# A minibinder against a bacterial sugar acetyltransferase

Let's begin with a phenylalanine. It sits in a loop of our target, dTDP-3-amino-3,6-dideoxy-alpha-D-galactopyranose 3-N-acetyltransferase, and our 64-residue minibinder gathers nonpolar side chains around its ring.

The target: MSSSQPKFKIHPLADVQTDQIGDGTTIWQFSVVLKGAKIGQNCNINALTLIENDVVLGDNVTIKSGVQVWDGLRIGDNVFVGPNVTFTNDFTPRSKQRPTDFLQTTVEHHASIGANATIIGGITIGQYAMIGAGAVVTKDVSANSLVYGNPAKQHGYVCECGIKLKNYMCENCGAQYKHEQDTIQKIEQEKR

The starting binder: SAKAFMSAEDFDFLDKEEFFEAIKEEAKKRGVKVSEKDNGIYFEGKNMREIAMVAISAAKRVFS

Modelled complex:
């Protein structure tokens, strides 16, 4: 029984050298995807992007135009990378230490990175974090954090729906959070 | 060799004059021939990767 969905769609003017691309993904004109890259399902890789060899993107990822995703980038599911976001490539020569000594920049699932932000290599952007447009991110960003500025600093927390929390509650969807140390956790609203 | 045409619609989110100037500079670096006509940009280069990299690099400069 054949698949009901095309594996992926590549614009004729794109140069894509990998077939490790999930169903529903579209790669637009004048984009380059090098061999070895892995791209999940239902991604949107906008025009004029570069995705290098040692890159893994999850499912439902959006990479807007002007973004270059260098070797060592790991981008989780449902991440949004805005136009002209710059990931710095500060890969250094291999050390004699464990594989974790490689510079690896991780963007955890559901994070959003605003237009023209700069992300220093070797950091982790936590799940659901929201990076403001033009931010210069030089340190790890904890989950659900709202950060912006140069250098970026935390200015609060965001709901999983993307709205800045007030008193650890989302006015948009009603979700409530508890704050422990430097993180938040959603309070489950299940019937008991 | 490879040839490509980028229509104005393919980059309507960028300033046309700034983008074409950046393309000429990047094309020179990579040995890609470019010309502006037919409301777009014609490319001729070693392969599609070289052509696309000219456009990618140029776009990055114009965005910034």
């Amino acid at each position: 029984m054949s698949s009901s969905q095309p594996k992926f769609k590549i614009h004729p003017l794109a140069d894509v050298q990998t077939d490790q691309i999930g169903d529903g993904t579209t790669i637009w004109q004048f984009s380059v995807v090098l061999k070895g890259a892995k791209i999940g399902q239902n991604c949107n890789i906008n025009a004029l992007t570069l995705i290098e060899n040692d890159v893994v993107l999850g499912d439902n990822v959006t990479i807007k135009s002007g973004v270059q995703v260098w070797d060592g980038l790991r981008i989780g599911d449902n991440v949004f990378v805005g136009p002209n976001v710059t990931f710095t490539n500060d890969f250094t020569p291999r050390s004699k230490q464990r594989p974790t000594d490689f510079l690896q920049t991780t963007v955890e699932h559901h994070a959003s990175i605003g237009a023209n932000a700069t992300i220093i290599g070797g950091i982790t952007i936590g799940q659901y974090a929201m990076i403001g447009a033009g931010a210069v991110v030089t340190k790890d960003v904890s989950a659900n954090s709202l950060v912006y500025g140069n250098p970026a600093k935390q200015h609060g927390y965001v709901c999983e729906c993307g709205i800045k929390l007030k008193n650890y509650m989302c006015e948009n969807c009603g979700a409530q959070y508890k704050h422990e140390q430097d993180t938040i956790q959603k309070i489950e609203q299940e019937k008991r | 060799s490879a040839k490509a045409f980028m229509s104005a619609e393919d980059f309507d989110f960028l300033d046309k004059e700034e983008f074409f100037e950046a393309i000429k500079e990047e094309a020179k670096k990579r040995g890609v021939k470019v010309s502006e006509k037919d409301n777009g940009i014609y490319f001729e280069g070693k392969n599609m990767r070289e052509i696309a990299m000219v456009a990618i690099s140029a776009a990055k400069r114009v965005f910034s």

Every structure and outcome here is a computed prediction, untested by experiment.

That ring is target Phe30, and the binder meets it with two strands and its second helix. Along that helix, Arg49 forms a salt bridge with target Asp15, Ile56 nestles against target Val32 and Leu48, and Lys60 hydrogen-bonds to the target loops around Gly66 and Asn84. We compare each variant with the baseline, meaning the best design so far.

## 1. Glu18→Lys/Ile51→Phe/Phe63→Met

In this binder, Glu18→Lys/Ile51→Phe/Phe63→Met greatly boosts predicted binding. Near the end of helix 2, flexible Met63 keeps target Ser65 and Asn84 as partners and trades Gly66 for Pro83. Phe51 only grazes target Phe30, where isoleucine packed, and position 18 has no steady contact before or after. These modest shifts don't explain so large a gain. All three mutations enter the baseline.

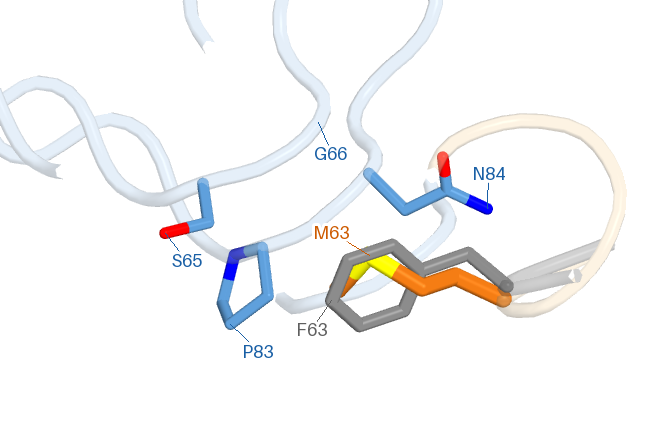
Phe63→Met, with the old side chain gray, the new one orange, and target Ser65, Gly66, Pro83 and Asn84 blue. Each close-up shows one of several predicted models, with close polar atoms joined by dashes; the text goes by what most predictions agree on, which may be fewer bonds.

## 2. Phe43→Val/Met48→Trp/Ala52→Met

Per the model, Phe43→Val/Met48→Trp/Ala52→Met probably lowers affinity sharply. All three original side chains rest on target Phe30, and the variant cannot be placed reliably. Shrinking one while enlarging two may spoil the fit around the ring.

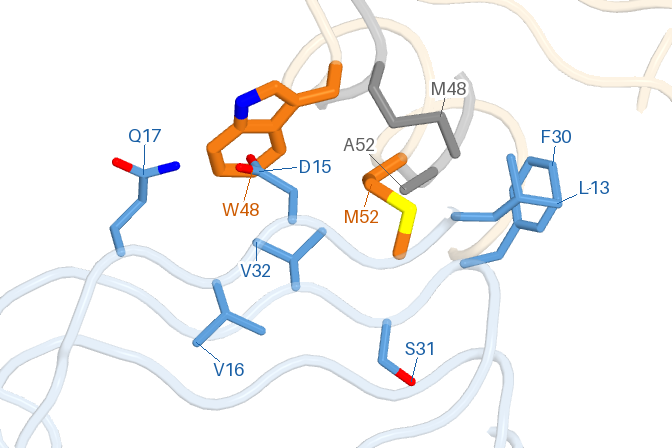
Ala52→Met/Met48→Trp, overlaid on the earlier pose, near target Leu13, Phe30 and Val32.

## 3. Ala52→Phe/Ile56→Leu

In the Ala52→Phe/Ile56→Leu variant, predicted recognition of the target is far poorer than in the baseline. Phe52 reaches beyond target Phe30 to Leu13, Ala14, Asp15 and Val32, while Leu56 gives up target Val32 and Thr49 and picks up Gly66. Binder Arg49 loses its salt bridge, and Lys60 its hydrogen bond to target Thr86. The added bulk may push these polar partners apart.

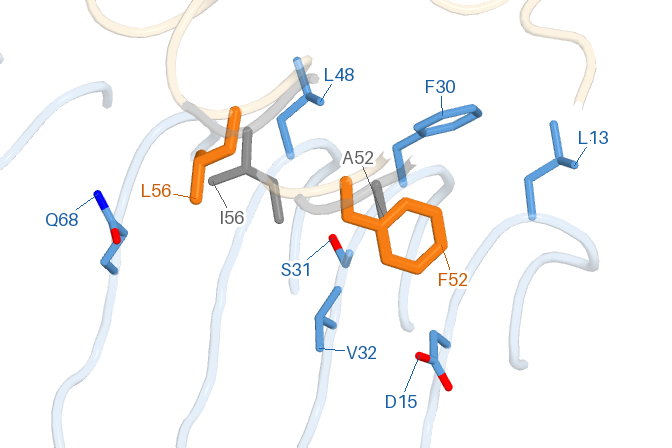
Ile56→Leu/Ala52→Phe among target Asp15, Phe30, Val32 and Leu48.

## 4. Leu14→Val/Ala52→Gly/Ile56→Thr

Here is the binder carrying Leu14→Val/Ala52→Gly/Ile56→Thr, which falls far short of the baseline in modelled binding. Gly52 loses the packing against target Phe30, and Val14, in a loop, loses a faint touch on target Leu48. Thr56 hydrogen-bonds to target Gln68 but lets go of Val32. That bond may not repay the lost nonpolar surface, and glycine also tends to loosen helices.

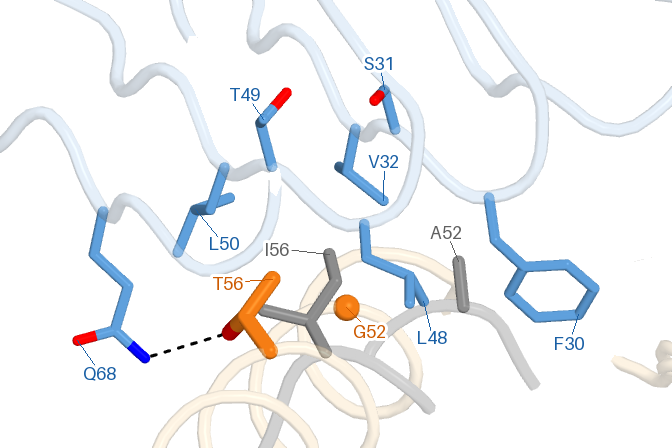
Ile56→Thr/Ala52→Gly beside target Phe30, Val32 and Gln68.

## 5. Phe13→Val/Leu14→Tyr/Lys60→Thr

Phe13→Val/Leu14→Tyr/Lys60→Thr strongly reduces this binder's predicted binding. Lys60 hydrogen-bonds to the target backbone at Gly66, Asn84 and Val85, and also to the Asn84 and Thr86 side chains. Threonine, presumably too short for that network, bonds only to target Gln68. In the binder's loop, Tyr14 gains a hydrogen bond to target Asn84, but Val13 loses hold of target Leu48 and Ser65.

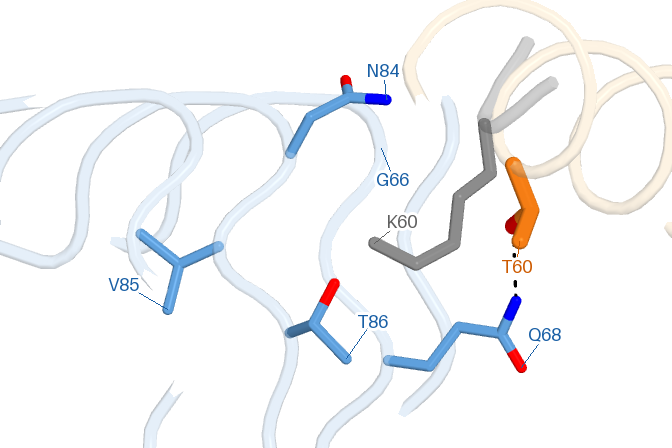
Lys60→Thr with target Gly66, Gln68, Asn84, Val85 and Thr86.

## 6. Ala4→Ile/Met48→Leu

According to the model, Ala4→Ile/Met48→Leu probably boosts affinity. On the first strand, Ile4 packs against target Leu13, which alanine only brushed. Binder Leu48 keeps target Leu13 and leaves Phe30 for Ala14 and Asp15. The binder's loop adjusts too: Phe11 settles onto target Gln29, Phe30 and Leu48, while Asp10 and Phe13 shed contacts. Better coverage of target Leu13 is a plausible reason, though neither mutation is tested alone. Both join the baseline.

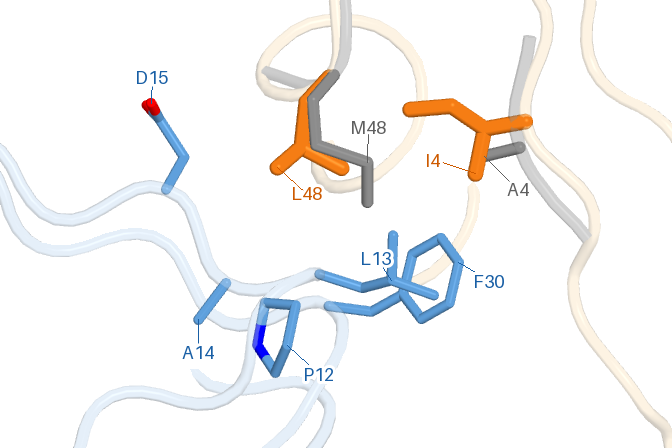
Met48→Leu/Ala4→Ile around target Leu13, Ala14, Asp15 and Phe30.

## 7. Ile4→Val/Met6→Glu

With Ile4→Val/Met6→Glu, computed recognition is much poorer than the baseline's. Val4 no longer packs against target Leu13. Glu6 abandons target Phe30 and merely skims His11 and Leu13. The first strand seems to need nonpolar reach, and a carboxylate is costly to bury against an aromatic face.

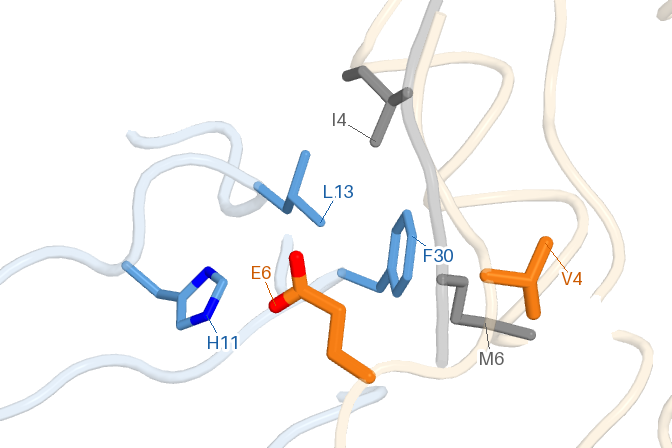
Met6→Glu/Ile4→Val near target His11, Leu13 and Phe30, with the old binder overlaid on the new pose.

## 8. Ala52→Met/Ile56→Phe/Ala59→Trp

Now take the binder carrying Ala52→Met/Ile56→Phe/Ala59→Trp, which badly underperforms the baseline in predicted binding. The original residues line one face of helix 2, with Ala52 on target Phe30 and the other two on target Leu48. No dependable pose emerges, perhaps because three larger side chains hold the helix off the surface.

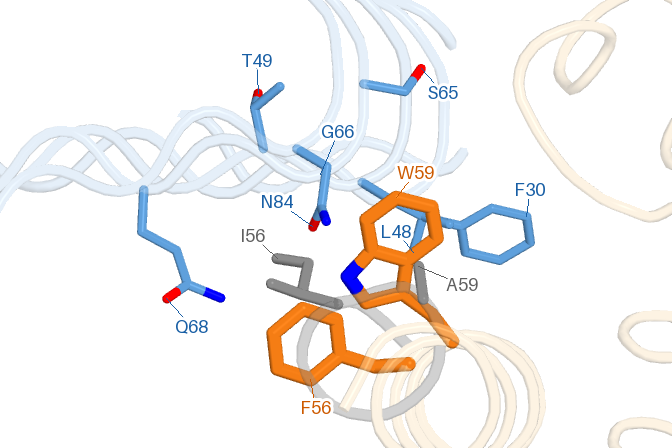
Ile56→Phe/Ala59→Trp with target Leu48, Ser65 and Gln68.

## 9. Asp10→Asn/Leu48→Gln/Met63→Gln

In this binder, Asp10→Asn/Leu48→Gln/Met63→Gln is expected to reduce binding greatly. Each new residue makes hydrogen bonds involving backbone atoms: Asn10 with target Gln29, Gln48 with target Leu13 and Ala14, and Gln63 with target Ser65 and Asn116. Meanwhile, binder Arg49 loses its salt bridge and Met53 leaves target Val32. Amides must give up water to make such bonds, so they may be a poor trade for packing.

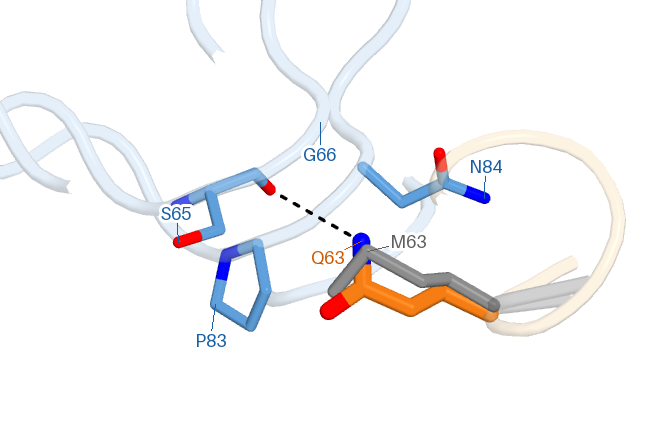
Met63→Gln beside target Ser65, Gly66, Pro83 and Asn84.

## 10. Ile4→Ser/Phe5→Trp/Ile56→Val

The model suggests that Ile4→Ser/Phe5→Trp/Ile56→Val probably lowers affinity by a wide margin. In the baseline, Ile4 covers target Leu13, Ile56 lies against target Val32 and Leu48, and Phe5 hardly reaches the target. The variant's placement is uncertain, so we can only infer that trimming both isoleucines removes useful packing.

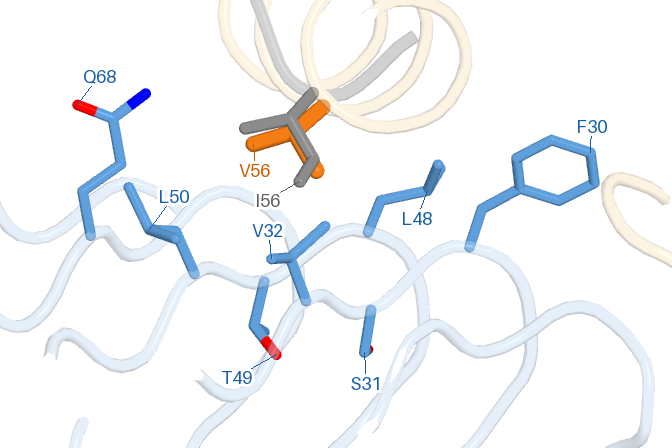
Ile56→Val among target Val32, Leu48, Thr49 and Gln68.

## 11. Ile56→Tyr/Ala59→Val

In the Ile56→Tyr/Ala59→Val variant, modelled recognition drops far below the baseline. Both original residues touch target Leu48 from neighboring helical turns, and the model finds no convincing arrangement for their replacements. There may be too little room for a phenol ring and a branched neighbor.

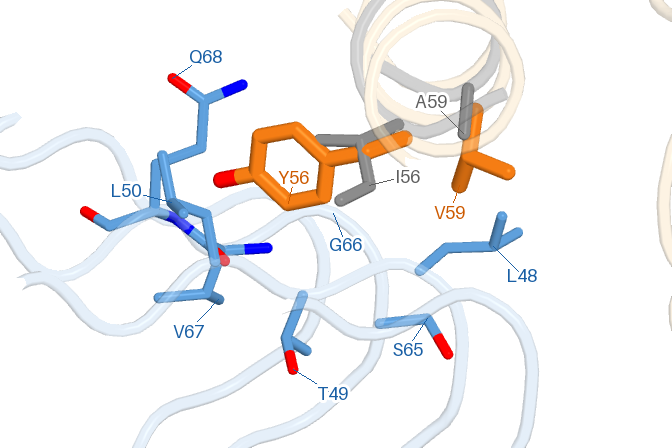
Ile56→Tyr/Ala59→Val, overlaid on the earlier pose, near target Leu48, Gly66 and Gln68.

## 12. Ala55→Val/Ile56→Lys/Lys60→Tyr

Here we have Ala55→Val/Ile56→Lys/Lys60→Tyr, which is predicted to bind far more weakly than the baseline. With no trustworthy pose, we reason from the old contacts. Valine adds bulk against target Phe30, Lys56 brings charge to a largely nonpolar patch, and tyrosine cannot donate several hydrogen bonds as the ammonium group of Lys60 does. Any of these could contribute.

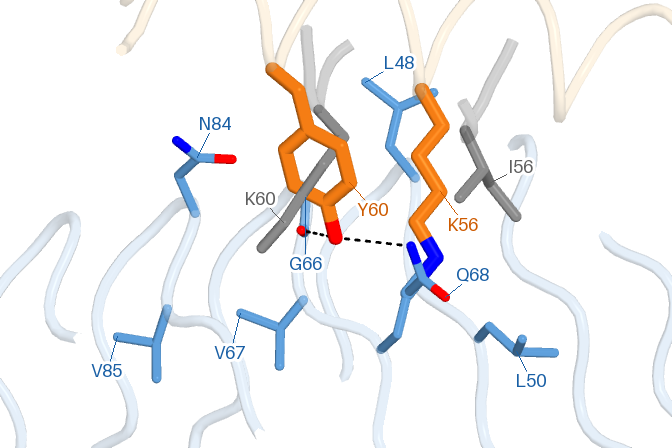
Ile56→Lys/Lys60→Tyr with target Leu48, Gly66, Gln68 and Asn84.

## 13. Phe13→Met/Phe19→Asn/Ala52→Asp

Phe13→Met/Phe19→Asn/Ala52→Asp sharply reduces computed binding. The baseline sets Phe13 against target Ser65, Phe19 of helix 1 against target Leu48, and Ala52 against target Phe30. The variant has no well-defined position on the target, possibly because polar groups now face two hydrophobic residues.

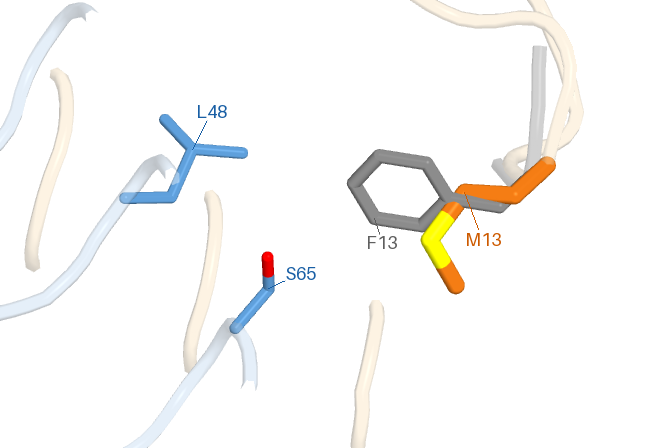
Phe13→Met, overlaid on the earlier pose, beside target Leu48 and Ser65.

## 14. Met6→Leu/Phe19→Leu/Met63→Gln

Per the model, Met6→Leu/Phe19→Leu/Met63→Gln probably costs a great deal of affinity. Leu6 still meets target Phe30, but Leu19 scarcely reaches target Leu48, and binder Phe11 slips off target Gln29 and Phe30. Gln63 hydrogen-bonds to target Gly66, Asn84 and Thr86, and binder Asp12 gains a salt bridge to target Lys64. Again, new polar contacts apparently fail to offset lost packing.

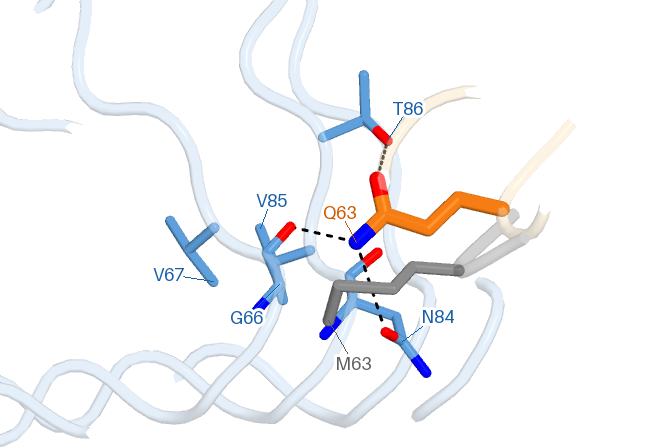
Met63→Gln near target Gly66, Asn84 and Thr86, with the old binder overlaid on the new pose.

## 15. Met53→Ser/Ile56→Ala

For Met53→Ser/Ile56→Ala, predicted recognition is much weaker than for the baseline. Met53 covers target Val32 and Leu50, and Ile56 extends that cover to target Leu48, Thr49 and Gln68. The model cannot settle on a complex, and the shorter side chains likely leave this patch bare.

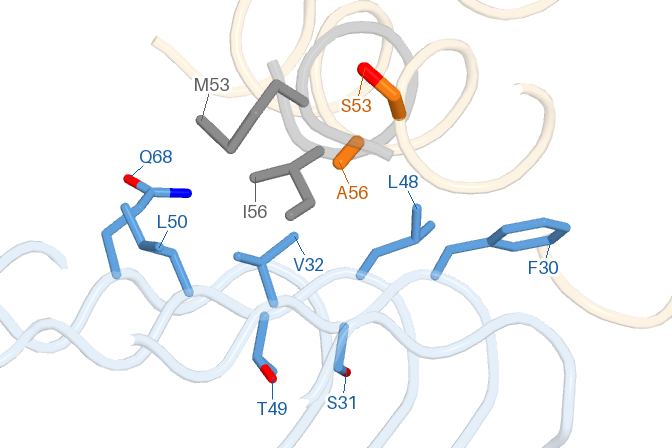
Ile56→Ala/Met53→Ser with target Val32, Leu48 and Leu50.

## 16. Phe13→Tyr/Ala55→Ser

Consider the binder carrying Phe13→Tyr/Ala55→Ser, which trails the baseline by a long way in expected binding. Each mutation adds just a hydroxyl, one to the residue on target Ser65 and one to that on target Phe30, yet no reliable pose results. Burying hydroxyls may be costly, but the contacts don't account for the size of the drop.

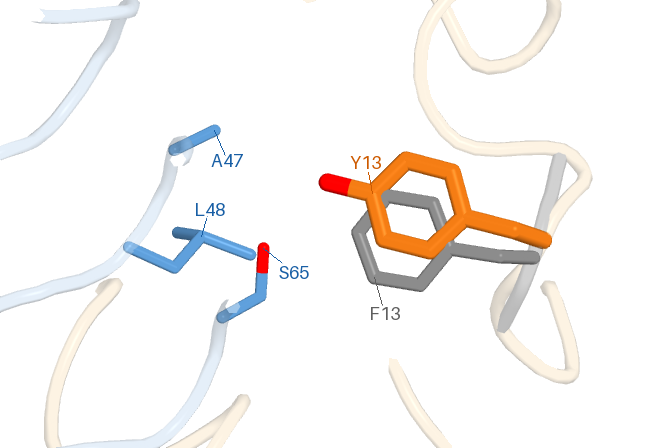
Phe13→Tyr, overlaid on the earlier pose, beside target Ala47, Leu48 and Ser65.

## 17. Arg49→Glu/Ala52→Trp/Ala55→Ile

In this binder, Arg49→Glu/Ala52→Trp/Ala55→Ile greatly reduces predicted binding. Arg49 pairs with target Asp15, and both alanines lie against target Phe30. The variant's pose is unresolved, but glutamate would plausibly repel the aspartate while the larger side chains crowd the ring.

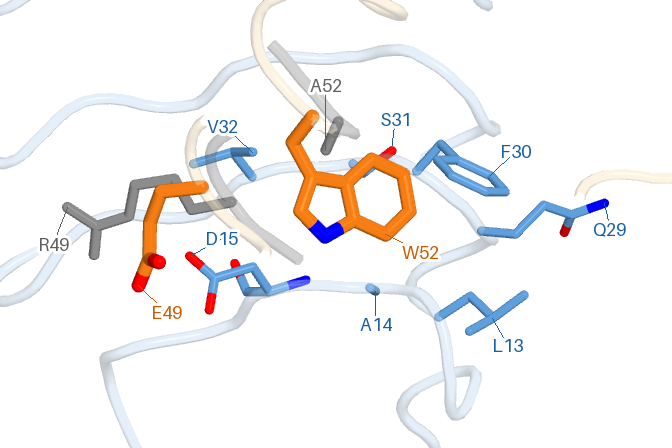
Arg49→Glu/Ala52→Trp, overlaid on the earlier pose, near target Asp15, Phe30 and Val32.

## What this target wants

The best design is variant 6, whose predicted binding far exceeds the starting binder's. It carries Ala4→Ile/Glu18→Lys/Met48→Leu/Ile51→Phe/Phe63→Met, and its interface is modelled with confidence.

Its sequence: SAKIFMSAEDFDFLDKEKFFEAIKEEAKKRGVKVSEKDNGIYFEGKNLREFAMVAISAAKRVMS

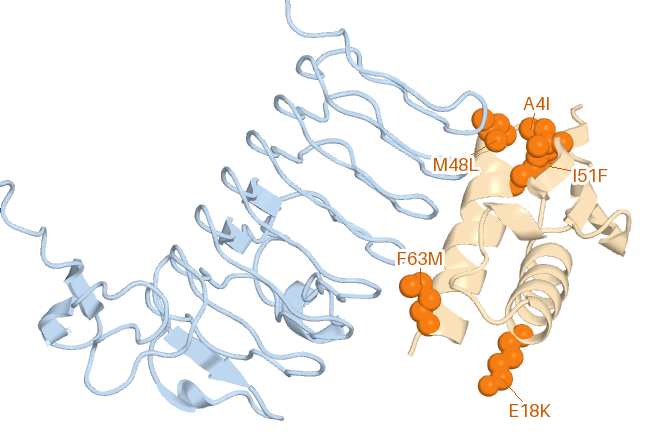
The whole final complex, with the target pale blue, the binder pale orange, and side chains that differ from the start as orange spheres.

Because mutations always come in groups here, our lessons about single positions are inferences. The predictions favor a close-fitting helix, with alanines at binder positions 52, 55 and 59 against target Phe30 and Leu48, and with Met53 and Ile56 covering the patch around target Val32. Every variant that replaces Ala52 or Ile56, whether with something larger or smaller, fares far worse.

Flanking that core, they favor two long, positive side chains: Arg49 for target Asp15, and Lys60 for the target loops around Gly66 and Asn84. At the rim they favor nonpolar binder residues: Ile4 and Leu48 on target Leu13, Met6 on target Phe30, Met63 by target Ser65, and phenylalanines at 11, 13 and 19.

They disfavor crowding the helix face, reversing the charge opposite target Asp15, and trading hydrophobic packing for polar groups, even when those groups make new hydrogen bonds.